The target was bacterial large ribosomal subunit protein uL22, or possibly one domain of it.

Target sequence: MEAKAIEKYIRISPRKVKYVIDIVKKKPVEEAIGILSLTPNRAAVYVKKAIQSASANATENFKEYKVAEDDLVIKEIYVNEGPTLKRFKPRARGRADRVLKRTSHITVLVSDENKKNLVKKGKKSNVKNKQSKKEAKV

Starting minibinder sequence: HDEEREERREEIKRIIRRLIYIAEQIIALIRAYRARKARARPGDPEEEAMLRRIAQLIGHYIRLFIKWLRKLIRALQ

The two are predicted to dock like this:
Amino acid sequence: MEAKAIEKYIRISPRKVKYVIDIVKKKPVEEAIGILSLTPNRAAVYVKKAIQSASANATENFKEYKVAEDDLVIKEIYVNEGPTLKRFKPRARGRADRVLKRTSHITVLVSDENKKNLVKKGKKSNVKNKQSKKEAKV
Amino acid sequence: HDEEREERREEIKRIIRRLIYIAEQIIALIRAYRARKARARPGDPEEEAMLRRIAQLIGHYIRLFIKWLRKLIRALQ
């Protein structure tokens, strides 16, 4: 079971966000949140928020499976470039006084690492076998 | 019965793997702390702040270790 969150229009450059993402990539959610809470970095605040949003989506979407935050792992996390905000006046005479503010979109995908027993179909699609061999049912 | 027993074994294995992983992180952070302390100038505020952050992170992983150890105890009951 997977859940996703996207934090759009973050006023931090994708490069700065990527650095933080690499610290927590593939880690359990609760480990990542602790790391980011102790990271003195503006980007870490937004990455933490994105992870928390994905975690909340997972627990809400799969309440009947009792998915807990401590069972969630960051499956994918990446940043895409958002719009670049430009602040310049057209009357500037040969001056390059533009203020370029890059923005980012952070995408987080979390999954339950122990949900294998809740999804039986995954086994059959992972085995591209000729179904001529009678599989053990049950 | 057989599937339920295998499911419990897999859960216990998952918890144990998580505990080992957390312990490895603690050991690595303790080593990083010691190495940085050995190179730090006495009284440097930035070095003291970094050492404090490493210690806080060690504490975070210790809390996670205890939490998962309690999960193991429950799974064995």

Every structure and every effect on binding described here was predicted by computation, and none was measured.

## Step 1: E3→V

For the E3→V variant, the predicted strength of binding persisted. Neither glutamate nor valine at this position, near the start of the binder's first helix, kept a steady contact with the target, which probably explains the tolerance. The starting design remained the incumbent, the best design so far.

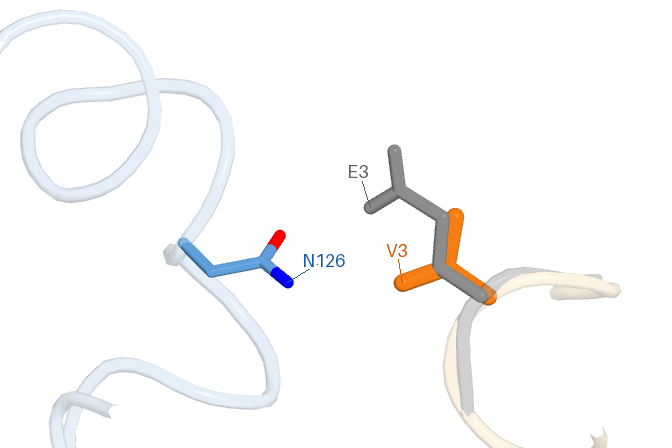
E3→V near target N126, with the old binder laid onto the new pose, the old side chain in gray, the new one in orange and the target residue in blue. These views use one predicted model apiece and draw its polar contacts as dashes; the text follows the consensus of the predictions, so the two can differ.

## Step 2: R18→L

With R18→L, predicted binding went down sharply. In the first helix, R18 had rested against target P28 and formed a salt bridge with target E113. The variant could not be placed reliably on the target and was discarded. Leucine, shorter and entirely nonpolar, presumably suited this acidic neighbourhood poorly.

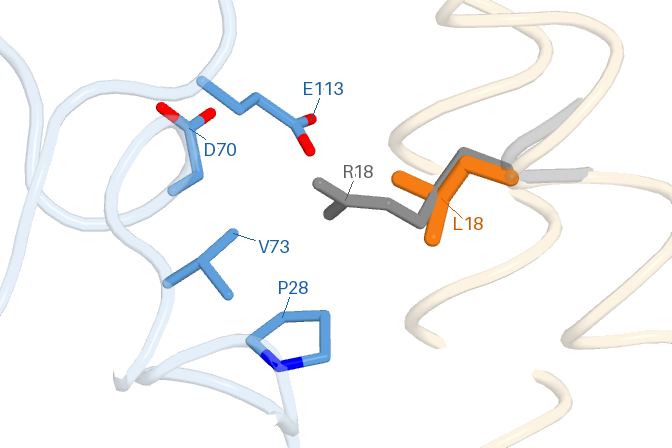
R18→L with target P28, D70, V73 and E113, the variant laid onto the earlier design's pose.

## Step 3: L57→K

Next to the incumbent, the L57→K variant was predicted to bind the target far worse. L57, in the second helix, had made hydrophobic contact with target I35 and L38. With lysine, no dependable complex emerged, probably because a charge is costly to bury against aliphatic side chains. Leucine was retained.

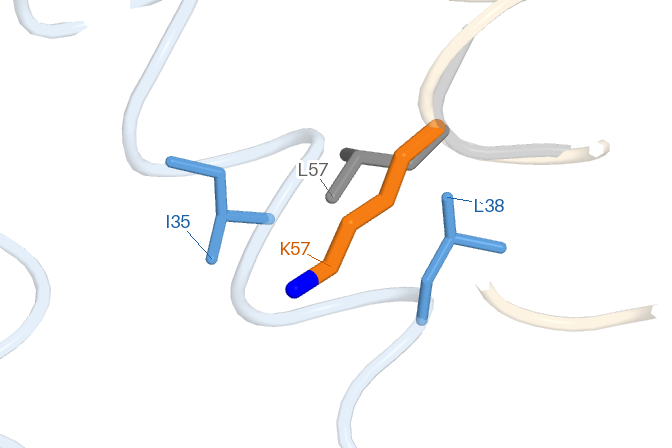
L57→K with target I35 and L38, the variant laid onto the earlier design's pose.

## Step 4: R18→M

R18→M in the binder was expected to lower affinity for the target greatly. Methionine is flexible like arginine, but cannot reproduce its salt bridge to target E113, and the binding mode became uncertain. Together with the leucine result, this suggested that a nonpolar chain beside target P28 was insufficient. Arginine stayed.

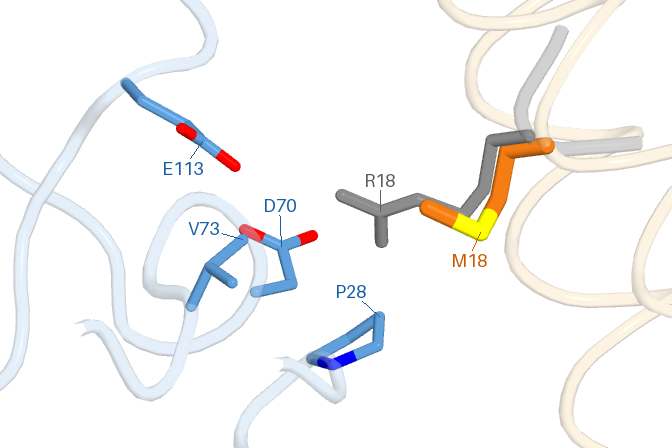
R18→M with target P28, D70, V73 and E113.

## Step 5: K67→D

In the K67→D variant, predicted recognition of the target was much poorer. K67, in the second helix, had formed salt bridges with target E30 and D70 and also lain against the latter. Aspartate probably turned that attraction into repulsion. No trustworthy arrangement was found, and the mutation was dropped.

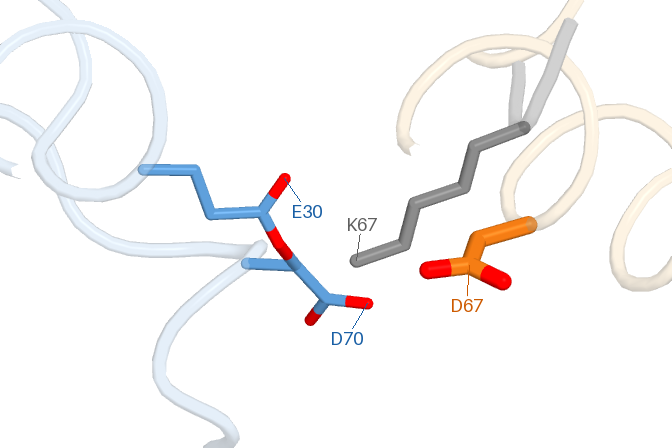
K67→D with target E30 and D70.

## Step 6: Q56→V

When the binder underwent Q56→V, its complex with the target was predicted to form less readily. Valine touched target L38, as glutamine had. Elsewhere, binder K67 gained contact with target E30, while binder R14 lost its salt bridge to target E113. The local contacts did not explain the decline, although valine's β-branching is generally unfavorable within a helix. The incumbent kept Q56.

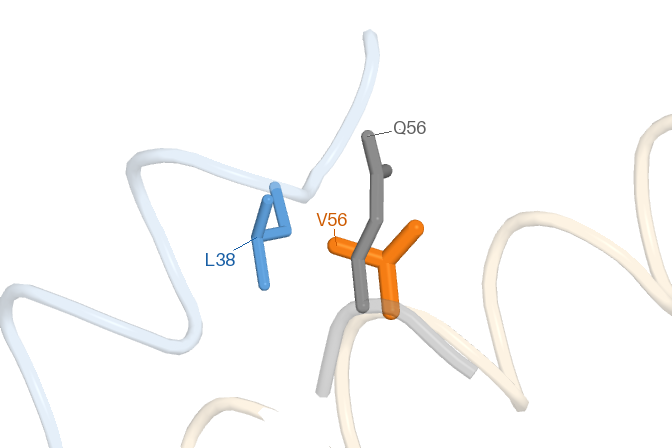
Q56→V beside target L38.

## Step 7: Y61→K

For the Y61→K variant, the predicted strength of binding shrank drastically. Y61, in the second helix, had both leaned on target E31 and hydrogen-bonded to it. Lysine might in principle have paired with that glutamate, yet it yielded no credible complex and was rejected. The position seemed to need the shape of a ring more than an opposite charge.

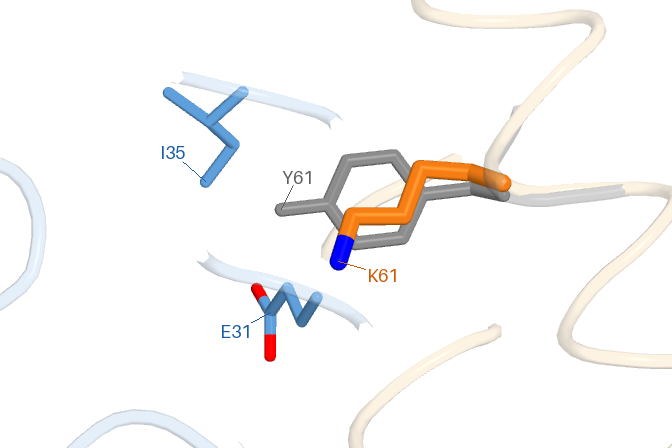
Y61→K with target E31 and I35, the variant laid onto the earlier design's pose.

## Step 8: K71→Q

After K71→Q, predicted binding fell steeply. K71, late in the second helix, had made a salt bridge with target D70. Glutamine is polar but neutral, and the variant's placement was unreliable, which implied that the positive charge itself mattered. Lysine was kept.

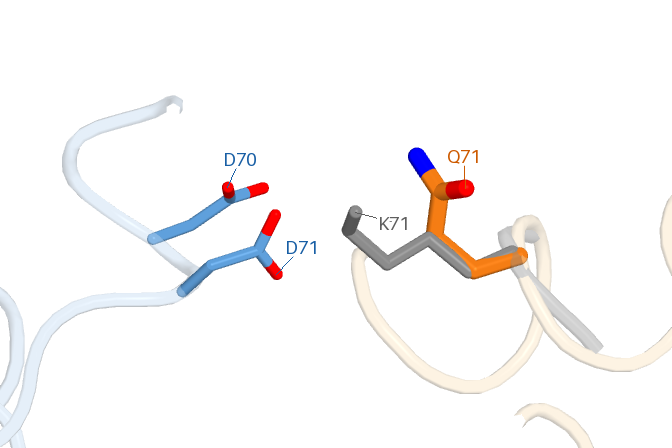
K71→Q with target D70 and D71, the variant laid onto the earlier design's pose.

## Step 9: W68→N

Compared with the incumbent, the W68→N variant bound the target worse in the prediction. The tryptophan, in the second helix, had hydrogen-bonded to target E30 and covered target D70, whereas asparagine held no lasting contact, probably for lack of reach. Binder K71 gained a salt bridge to target D71, but binder R14 lost its own to that residue and binder R18 left target P28. The mutation was not adopted.

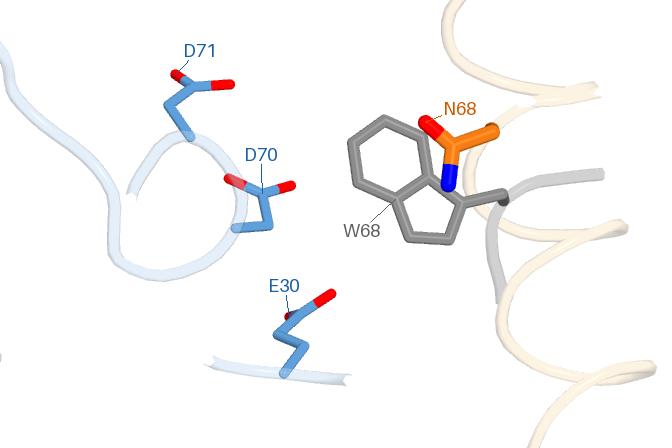
W68→N with target E30, D70 and D71.

## Step 10: E11→D

E11→D in the binder was expected to leave affinity for the target intact. Both acids only grazed target N114 from the first helix, so shortening the side chain while preserving its charge apparently cost little. The incumbent was unchanged.

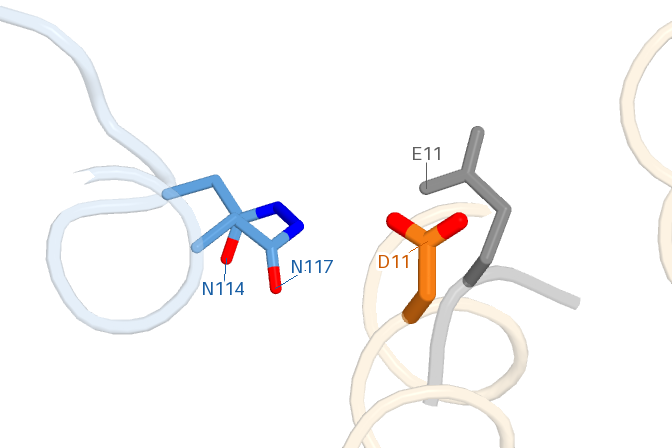
E11→D with target N114 and N117.

## Step 11: R53→W

In the R53→W variant, predicted recognition of the target was better. The arginine, in the second helix, had lain against target P40 in a loop. Tryptophan instead settled on target L38, in the adjoining helix, and hydrogen-bonded to its backbone. An indole offers both a broad nonpolar face and an NH donor, which plausibly outweighed the loss of packing between binder R14 and target N114 and between binder K67 and target D70. This variant became the incumbent.

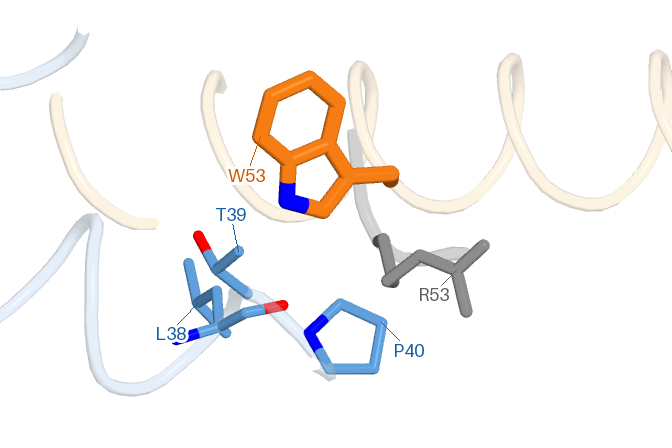
R53→W with target L38, T39 and P40.

## Step 12: E10→N

When the binder underwent E10→N, the complex was predicted to form about as readily as before. Neither residue engaged the target consistently from this part of the first helix, so the charge seemed dispensable in this design. With nothing gained, E10 remained.

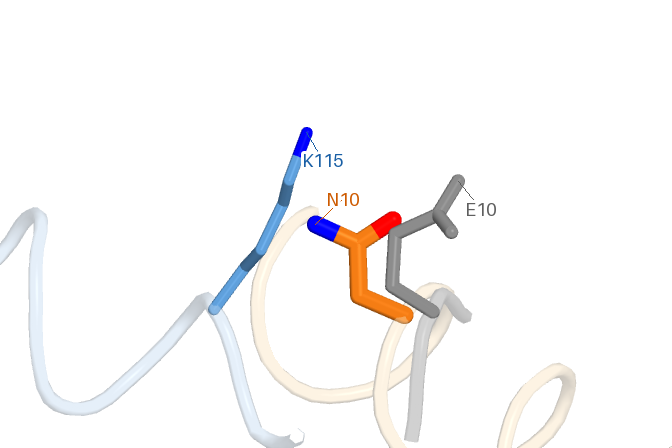
E10→N near target K115.

## Step 13: W68→F

For the W68→F variant, the computed strength of binding shrank. Phenylalanine lacked tryptophan's hydrogen bond to target E30 and merely brushed target E30 and D70. Binder R14 and R18 also lost their salt bridges to target D71 and E113, respectively. Since neither a small donor nor a plain ring had sufficed, the site appeared to need the indole's size and NH together. W68 was retained.

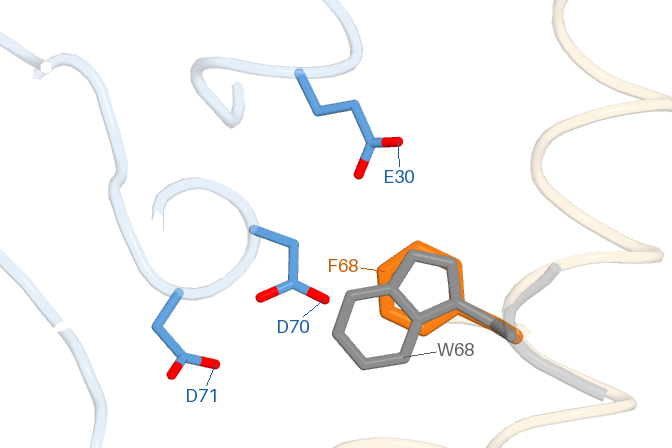
W68→F with target E30, D70 and D71.

## Step 14: Y61→F

With Y61→F, predicted binding went down. The ring still met target E31 and now also target I35, but removing the hydroxyl abolished the hydrogen bond to E31. Binder H60 also lost a hydrogen bond to the backbone of that glutamate. The decline was milder than with lysine, suggesting that the ring and its polar group each contributed. The mutation was set aside.

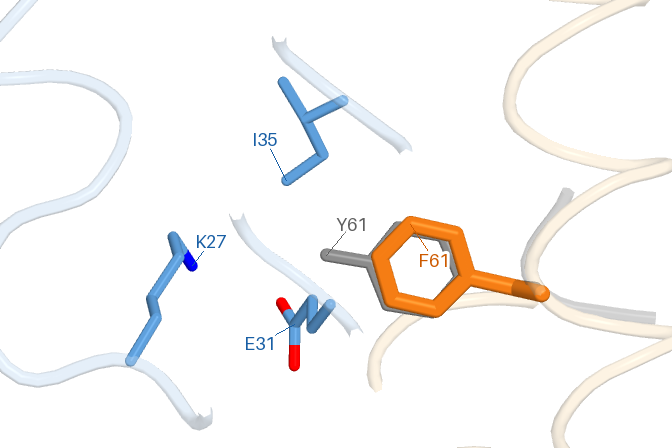
Y61→F with target K27, E31 and I35.

## Step 15: R18→Y

Next to the incumbent, the R18→Y variant was predicted to bind about equally well. Tyrosine preserved the contact with target P28 but gave up the salt bridges that arginine by then made to target E30 and E113. Binder Y21 gained a hydrogen bond to target K27, and binder R14 lost its salt bridge to target D71. A positive charge was therefore not essential here. A large, polar-tipped side chain may have supplied what leucine and methionine lacked, though those were tested before W53 was present. The incumbent kept R18.

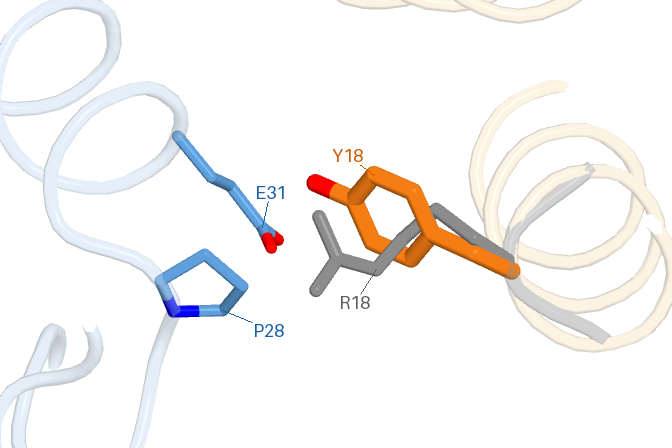
R18→Y with target P28 and E31, the old binder laid onto the new pose.

## Step 16: L64→K

L64→K in the binder was expected to lower affinity for the target severely. L64, in the second helix, had nestled against target E30 and E31. Despite their negative charges, lysine gave no well-defined complex and was rejected. Leucine had probably been covering the glutamates' nonpolar stems, a role poorly served by a charged residue.

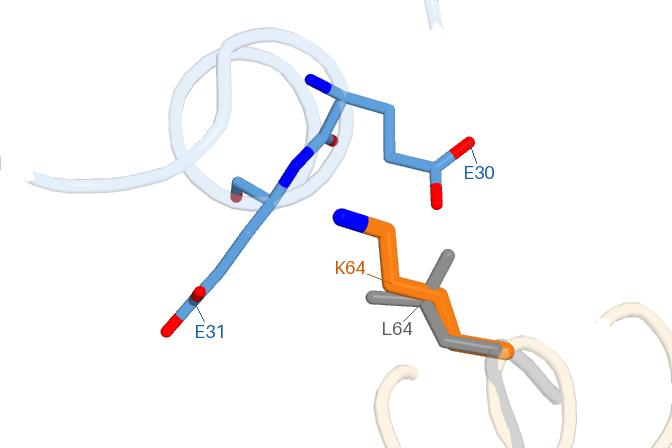
L64→K with target E30 and E31, the variant laid onto the earlier design's pose.

## Step 17: R14→F

In the R14→F variant, predicted recognition of the target was much better. Arginine's salt bridge from the first helix to target D71 gave way to a ring lying across target D71, E113 and N114. Further along the interface, binder E6 reached target V119, and binder E7 reached target V119 and K120. Binder R18 lost its salt bridge to target E113, and binder H60 its hydrogen bond to the target E31 backbone. The gain probably reflected a closer fit of the first helix against the target helix bearing V119. The variant, carrying F14 and W53, became the incumbent.

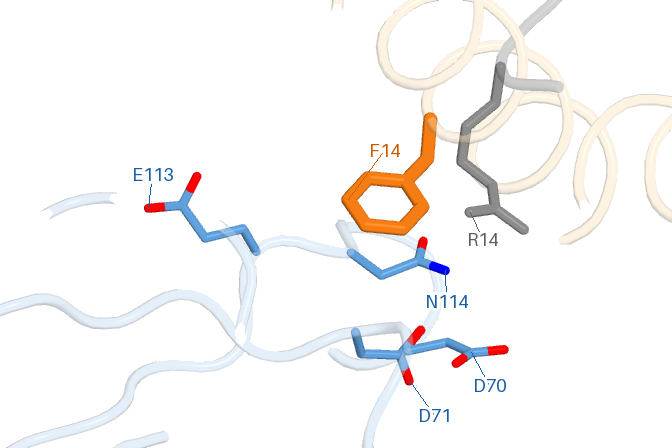
R14→F with target D70, D71, E113 and N114.

## Step 18: E10→A

When the binder underwent E10→A, the complex was predicted to form less readily. In the new incumbent, E10 lay against target K115 and K116, but alanine reached only K115. Binder E6 left target V119 and binder H60 left target L38, although H60 regained its backbone hydrogen bond to target E31 and binder K71 came against target D70. Position 10, which had tolerated asparagine earlier, had apparently joined the interface after R14→F, and a longer, acidic side chain plausibly suited the lysines. E10 stayed.

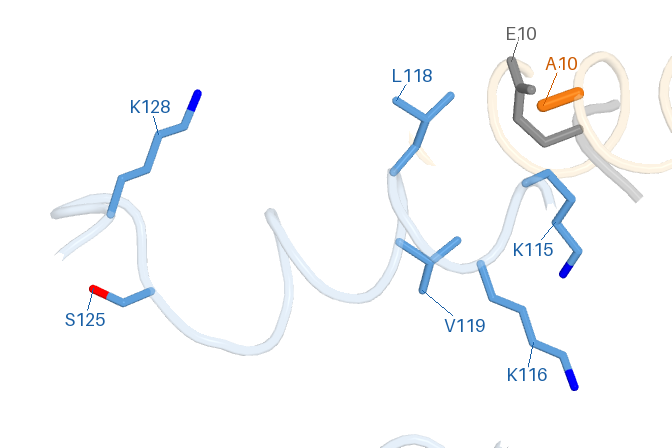
E10→A with target K115, K116, L118, V119, S125 and K128.

## Step 19: Y61→H

For the Y61→H variant, the predicted strength of binding grew. Histidine preserved tyrosine's packing and hydrogen bond with target E31, and added the contact with target I35 that phenylalanine had made. Binder W53 also reached target T39, and binder H60 recovered its hydrogen bond to the target E31 backbone. A compact ring that could still hydrogen-bond seemed to allow a closer fit, and the mutation was kept.

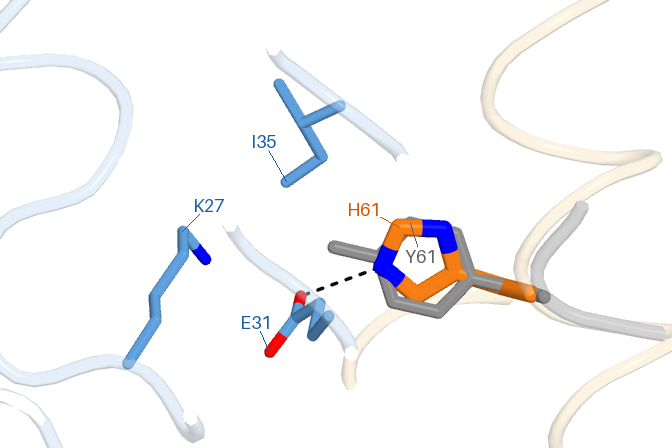
Y61→H with target K27, E31 and I35.

## The resulting design

The best design overall carried R14→F + R53→W + Y61→H. It was predicted to bind far better than the starting design, with a confidently modelled interface.

Final sequence: HDEEREERREEIKFIIRRLIYIAEQIIALIRAYRARKARARPGDPEEEAMLRWIAQLIGHHIRLFIKWLRKLIRALQ

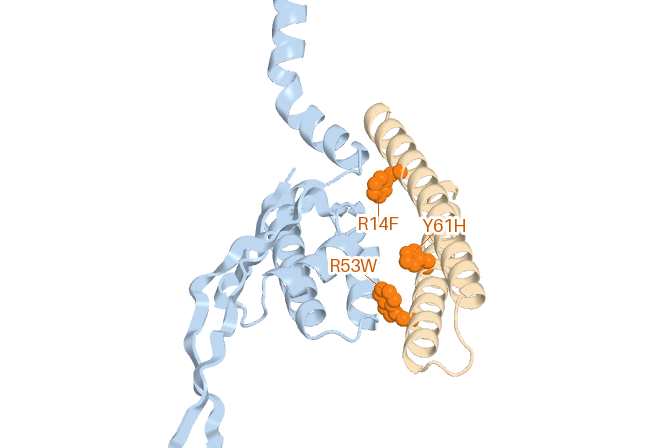
The whole final complex, with the target in pale blue, the binder in pale orange and the side chains that differ from the start as orange spheres.

## What the target asks of a binder

Along the binder's second helix, the predictions favored tryptophan at 53 against target L38 and T39, and leucine at 57 and 64 against target I35/L38 and E30/E31, respectively. Position 61 did best with a compact, hydrogen-bonding ring facing target E31, and position 68 with an indole spanning target E30 and D70. Positive charge was favored at 67, between target E30 and D70, and at 71, beside target D70.

Along the first helix, they favored an aromatic ring at 14 over target D71, E113 and N114, and a large, polar-tipped residue at 18 beside target P28. With F14 in place, glutamate was preferred to alanine at 10. Binder E3, E7 and E11 also ultimately faced target lysines, so the early tolerance at 3 and 11 may not carry over.

The predictions disfavored lysine at 57, 61 and 64, loss of positive charge at 67 or 71, leucine or methionine at 18, valine at 56, phenylalanine at 61, and asparagine or phenylalanine at 68. An acidic target residue thus did not always call for a basic partner, and at several positions close packing by a ring or a leucine was predicted to serve better.